# Mutations in a minibinder against a Sandaracinus Hsp90 activator homologue

Target (Activator of Hsp90 ATPase homologue 1/2-like C-terminal domain-containing protein from Sandaracinus sp., possibly a single domain of it): MSGERVQTHTIRFRGNVEEVWKLLTSTESLQRFYFDSIVESDMKPGASLRYVSPNRKRVFITGEVKEVAPPLRWRHTLKFTHVDEPASDVEFRLRQDGDEVEVTVEHSGFTGDKHFKMVQRGWPFILRNMKSWVEEGRLPLSTRVQYGMMKLIMPLMPKRRESSE

Starting minibinder, 80 residues: MRRYTLEEIAELVAEVVVRRVPRLLRGASPEEILELIFEALDQSPMMLSMMVDDDDVDEFTDLLRDAVRRVARRRERRRR

Predicted structure:
Amino acid sequence: MSGERVQTHTIRFRGNVEEVWKLLTSTESLQRFYFDSIVESDMKPGASLRYVSPNRKRVFITGEVKEVAPPLRWRHTLKFTHVDEPASDVEFRLRQDGDEVEVTVEHSGFTGDKHFKMVQRGWPFILRNMKSWVEEGRLPLSTRVQYGMMKLIMPLMPKRRESSE
Amino acid sequence: MRRYTLEEIAELVAEVVVRRVPRLLRGASPEEILELIFEALDQSPMMLSMMVDDDDVDEFTDLLRDAVRRVARRRERRRR
Repeated sequence: MSGERVQTHTIRFRGNVEEVWKLLTSTESLQRFYFDSIVESDMKPGASLRYVSPNRKRVFITGEVKEVAPPLRWRHTLKFTHVDEPASDVEFRLRQDGDEVEVTVEHSGFTGDKHFKMVQRGWPFILRNMKSWVEEGRLPLSTRVQYGMMKLIMPLMPKRRESSE
Repeated sequence: MRRYTLEEIAELVAEVVVRRVPRLLRGASPEEILELIFEALDQSPMMLSMMVDDDDVDEFTDLLRDAVRRVARRRERRRR
């Protein structure tokens, strides 16, 4: 990528592309590897997309689906609702390599350093959780502690307004 | 309505976490318990950015870490 800011994160683990595809793109199940978020979308090019809390009351991410090529490639834009930066572009690519799956996340289109640094730290965490979930059927113990801490913190924080007024 | 400071929230959360995490990790040394909590904190910046201003994420993470150290040392002394 000549001159463009791009992050690429790759992980390999025992599993298959169909299983991982379903985990990434399911609109009916919690994404255990990503703070139990739920993806809401029609999953077609041009459709809106949201990542929401388990009770569906809080929207973390909005975006637009750009490409869906089951079971190998999914691309959508990504805007964190609480970050004052334009949407960025994220692409998930899956590849079967024997009894392992390779998951690649390519994230581009950043316009600021804060958002860039945040997801640079976040993607390795998300991918490690995915590996543990697929291979072991559970999250790492540290992830479970982290989720518990976030659940303690959230009700103590002031609720932010995201709309006018 | 009263608002908590980040430091106050860090202390409250540390009290709960230091008390509860040993129950998840039976037989672990105090050092192993702290390592687990710190690993969880090191992995938290993206999720914290959804709850606090981006400029405050590193500060709040440090406040949480410091509070965990203080609470753990205080509780360890009293349990001996």

The site was largely hydrophobic. It took in the target's helical stretches from K114 to R128 and L141 to L156, along with strand and loop residues such as F35, F60, F80 and M157. The binder's first helix lay against target residues from V145 to M157, its second reached from target L141 to F80, and its third approached target K114.

All structures and binding outcomes here were computed, and none was measured experimentally. Each variant was compared with the reference, the best design up to that point. Mutations always name binder residues.

Variant 1. Q43Y with P45D came out level with the starting design in the prediction, and neither was kept. In the second helix, Y43 still packed on target F125 but lost the glutamine's hydrogen bond to S142, while D45 turned a packing contact with target R121 into a salt bridge. Binder E39 gained a salt bridge to target R128 and binder D53 lost one to R160, so gains and losses may have cancelled.

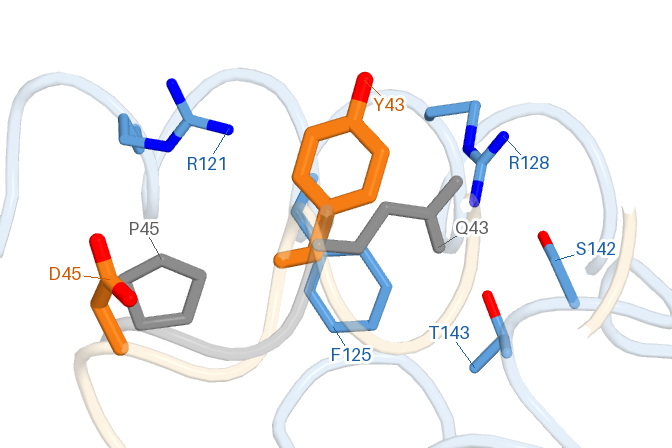
Q43Y and P45D near target R121, F125 and S142, with old side chains in gray, new ones in orange and target residues in blue. Dashes in these pictures mark polar contacts in a single prediction; the description keeps to bonds found in a majority of the models.

Variant 2. M47Q made no appreciable difference to the prediction and was set aside. The methionine had packed on target F35, Y147 and M150, and glutamine retained F35 and M150. A polar side chain of similar length seemed tolerable here.

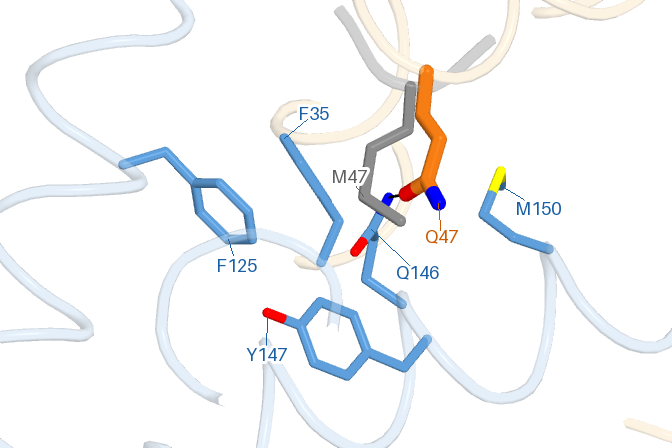
M47Q among target F35, Y147 and M150.

Variant 3. V52M came out ahead in the prediction and became the reference. This residue, in the loop after the second helix, still packed on target M157 but gave up a backbone hydrogen bond to R160. Elsewhere, binder D42 and D54 gained backbone hydrogen bonds to target R121 and K114, and binder M50 reached target F35. The longer, flexible side chain may have let its neighbours settle better, since it found no new partner itself.

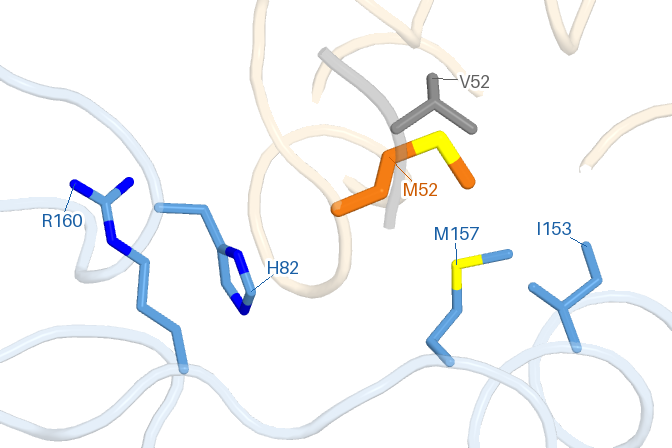
V52M beside target M157 and R160.

Variant 4. P45H tied with the reference in the prediction and was not retained. Proline had packed on target M118, whereas histidine lay against R121. As in variant 1, the start of this methionine-rich stretch accepted a polar residue.

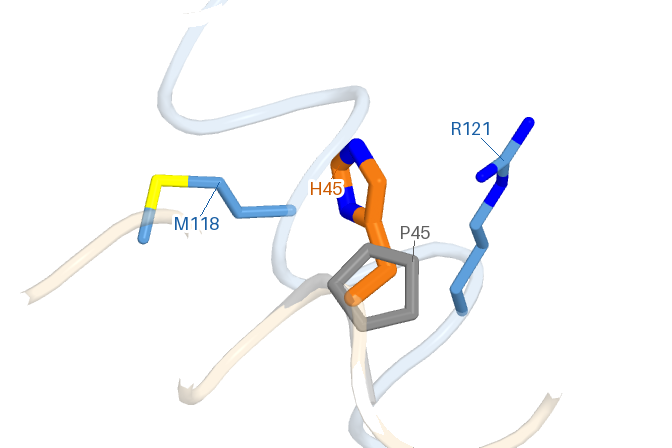
P45H with target M118 and R121.

Variant 5. E39V with M52N fell far behind in the prediction and was discarded. In the reference, E39 had hydrogen-bonded to target S142 and M52 had packed on target M157. Valine could not form that side-chain bond, and asparagine was shorter and polar. The modelled placement was too uncertain for new contacts to be read, and neither mutation could be singled out.

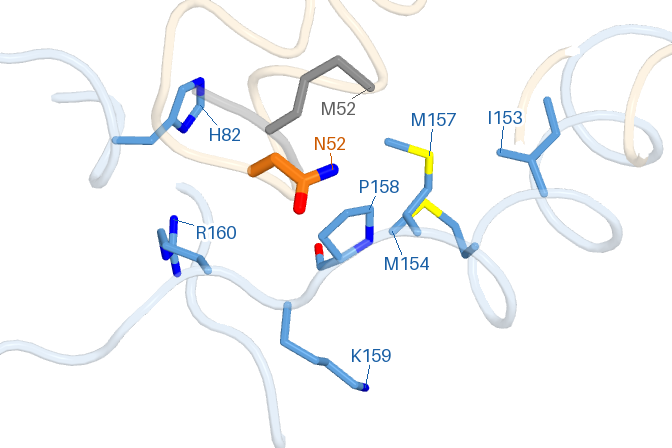
M52N in the vicinity of target I153, M154 and M157.

Variant 6. D54E left the prediction about where it was, so the reference stood. In the third helix, glutamate kept the aspartate's contact with target V83 and its backbone hydrogen bond to K114. It stopped packing on K114 and brought its negative charge near target E85, at no evident cost.

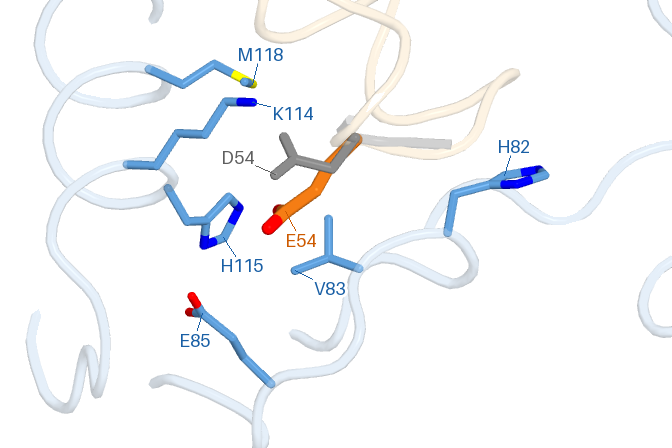
D54E near target V83, E85 and K114.

Variant 7. I9E with P45Y came out behind in the prediction and was dropped. I9, in the first helix, had packed on target I153, L156 and M157, but glutamate touched only M157. Y45 extended the proline's contact with target M118 to K117 and R121, and the binder shifted on the target. Position 45 had tolerated other changes, so a charge against the hydrophobic patch was the likelier cause, though it was not tested alone.

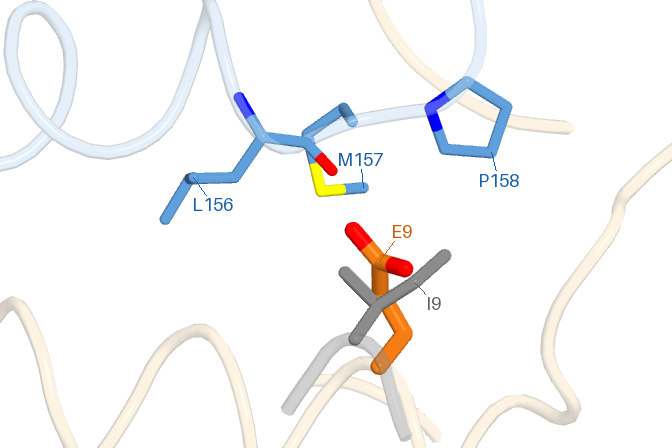
I9E by target L156 and M157, with the old binder superimposed on the new pose.

Variant 8. L25I was neutral in the prediction and was not adopted. Both side chains packed on target L141 from the loop after the first helix, suggesting that the position of the branch mattered little.

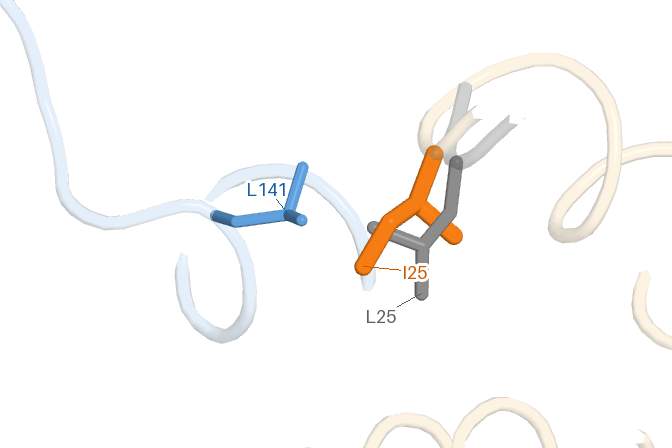
L25I against target L141.

Variant 9. With Q43R the prediction again came out level, and glutamine stayed. Arginine preserved both the packing on target F125, plausibly through its long aliphatic stem, and the backbone hydrogen bond to Q146. Binder S44 gained a hydrogen bond to target Q146 while binder E39 lost its bond to S142.

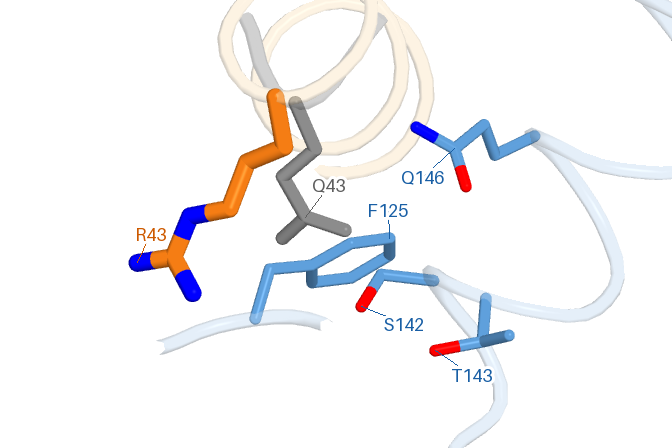
Q43R near target F125, S142 and Q146.

Variant 10. L36F with M46K came out far behind in the prediction, and both were rejected. F36 met the same target residues as leucine: L141, S142 and V145. M46, however, had sat among target Y34, F80, V119, G122 and I126, and lysine touched only G122 and F125. Giving up this hydrophobic pocket, where a charge would be costly to bury, probably explained much of the decline. A contribution from the bulkier F36 could not be excluded.

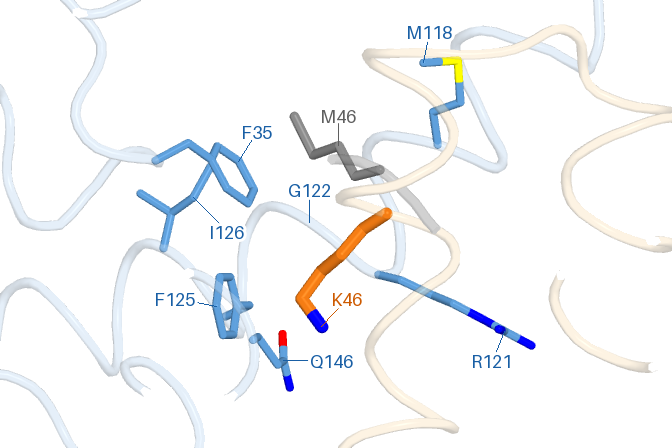
M46K with target G122, F125 and I126.

Variant 11. D54S neither gained nor lost ground in the prediction and was left out. Serine kept the contact with target V83 and traded those with K114 for a backbone hydrogen bond to H82. Binder D55 formed a salt bridge with target K114, perhaps compensating for the charge removed next door.

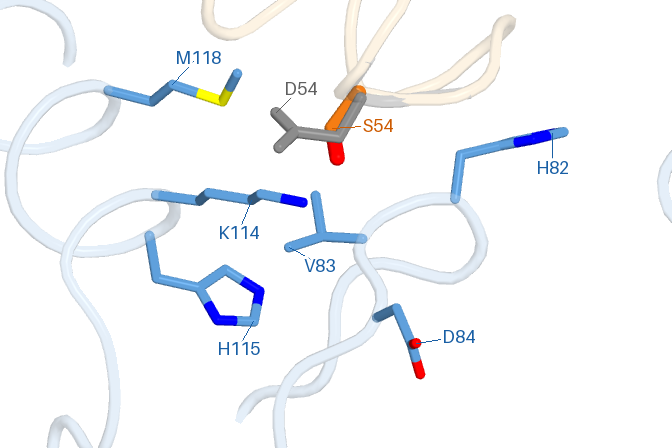
D54S near target H82, V83 and K114.

Variant 12. R3I with L25V drew level in the prediction and was not carried forward. R3 had only grazed target P158, and isoleucine made no consistent contact. V25 still reached target L141, so a smaller hydrophobic residue appeared sufficient.

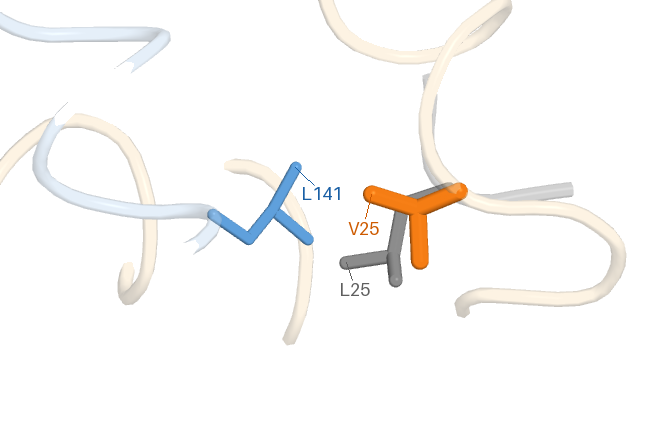
L25V against target L141.

Variant 13. For L36V with M51F, the prediction was essentially unchanged, as was the reference. V36 kept target L141 but no longer reached S142 or V145. F51 held the methionine's contacts with target M150, I153 and M154 and added F35 and M157. The ring's broader packing may have offset the smaller valine, or both changes may have been harmless.

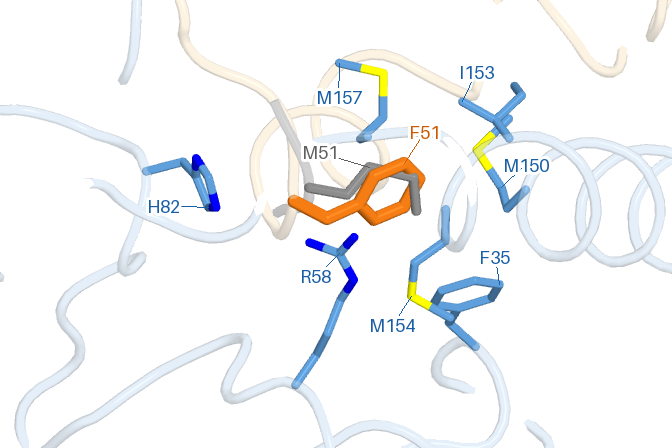
M51F among target F35, M150, I153, M154 and M157.

Variant 14. L36A with M47L ended up behind in the prediction and was not kept. Alanine lost all steady contact with the target, whereas L47 retained target F35, Y147 and M150 and added Q146. This pointed toward the truncation at position 36, although the pair did not isolate it.

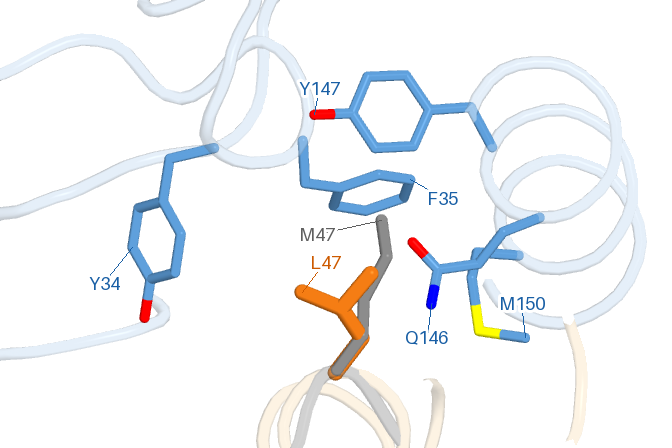
L36A's companion mutation, M47L, among target F35, Q146, Y147 and M150.

Variant 15. L36E on its own came out behind in the prediction, and leucine remained. Glutamate touched target L141 but not S142 or V145, and binder E39 lost its hydrogen bond to S142. The same losses had been tolerated in variant 13, so a carboxylate beside hydrophobic L141 and V145 was a plausible source of the penalty.

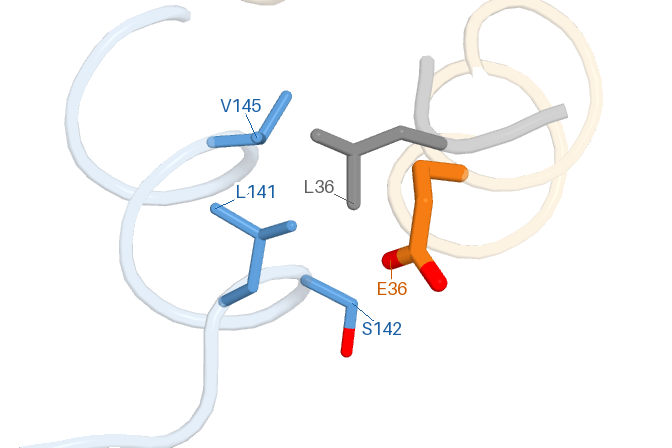
L36E beside target L141, S142 and V145.

Variant 16. A40I with S49L moved ahead in the prediction and became the reference, with M52 retained. In the second helix, I40 added target S142 to the alanine's contacts with V145 and Q146, and L49 added target F80 to the serine's contact with M118. Binder M50 also reached target I61, while binder L36 lost its contacts. Larger hydrophobic side chains probably filled spare room, with I40 perhaps taking over from L36, but the credit could not be divided.

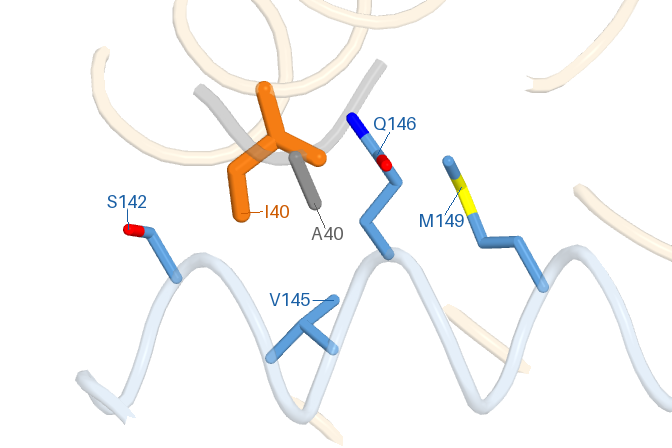
A40I against target S142, V145 and Q146.

Variant 17. D55L came out far behind in the prediction and was discarded. The aspartate, in the third helix, had formed a salt bridge with target K114. Leucine packed on target M157 instead, while binder I9 and M51 lost contact with target I153. The charge pair may have helped orient the binder in a way that extra hydrophobic contact could not replace.

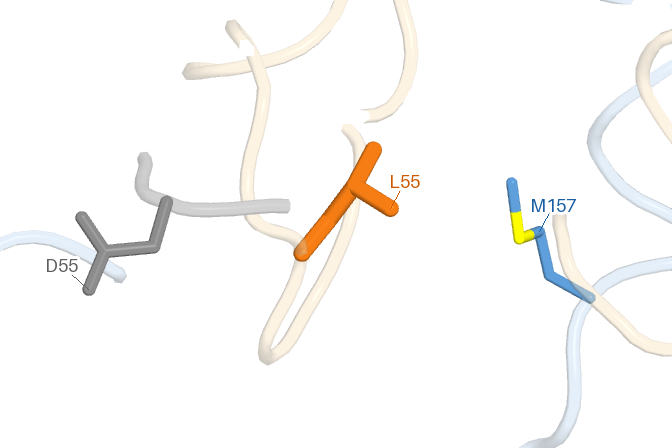
D55L by target M157, with the old binder superimposed on the new pose.

The best design was variant 16, carrying A40I, S49L and V52M. It came out far ahead of the starting design in the prediction, with a confidently modelled interface.

Final sequence: MRRYTLEEIAELVAEVVVRRVPRLLRGASPEEILELIFEILDQSPMMLLMMMDDDDVDEFTDLLRDAVRRVARRRERRRR

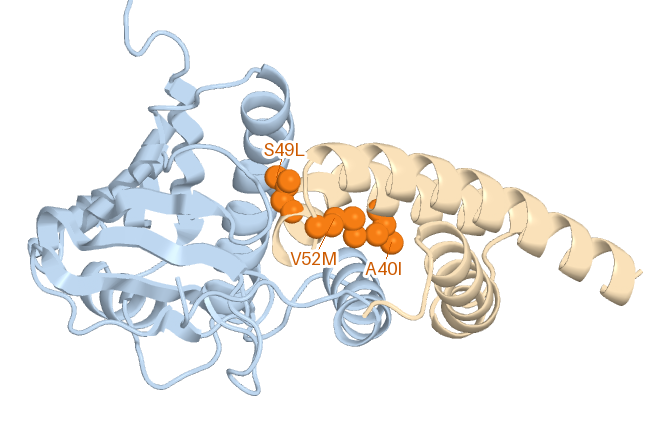
The whole final complex, with the target in pale blue, the binder in pale orange and the side chains that differ from the start as orange spheres.

For this target, the predictions favored a hydrophobic second helix. Binder M46 filled the pocket around target Y34, F80 and I126, M50 lay on target F35, F60 and I61, and M51 covered target M150, I153 and M154. They also favored the pairing of I40 against target V145 with L49 against target F80 and M118, and methionine at 52 beside target M157. Nonpolar first-helix residues, including I9 and V13, covered target M149 to L156. At the polar edge, the predictions favored keeping D55 opposite target K114.

Binder positions 25, 43, 45, 47 and 54 accepted substitutions with little predicted change. The predictions argued against glutamate at 36 and leucine at 55. Less directly, because these came in pairs, they also argued against charges at 9 and 46, alanine at 36, and E39V combined with M52N.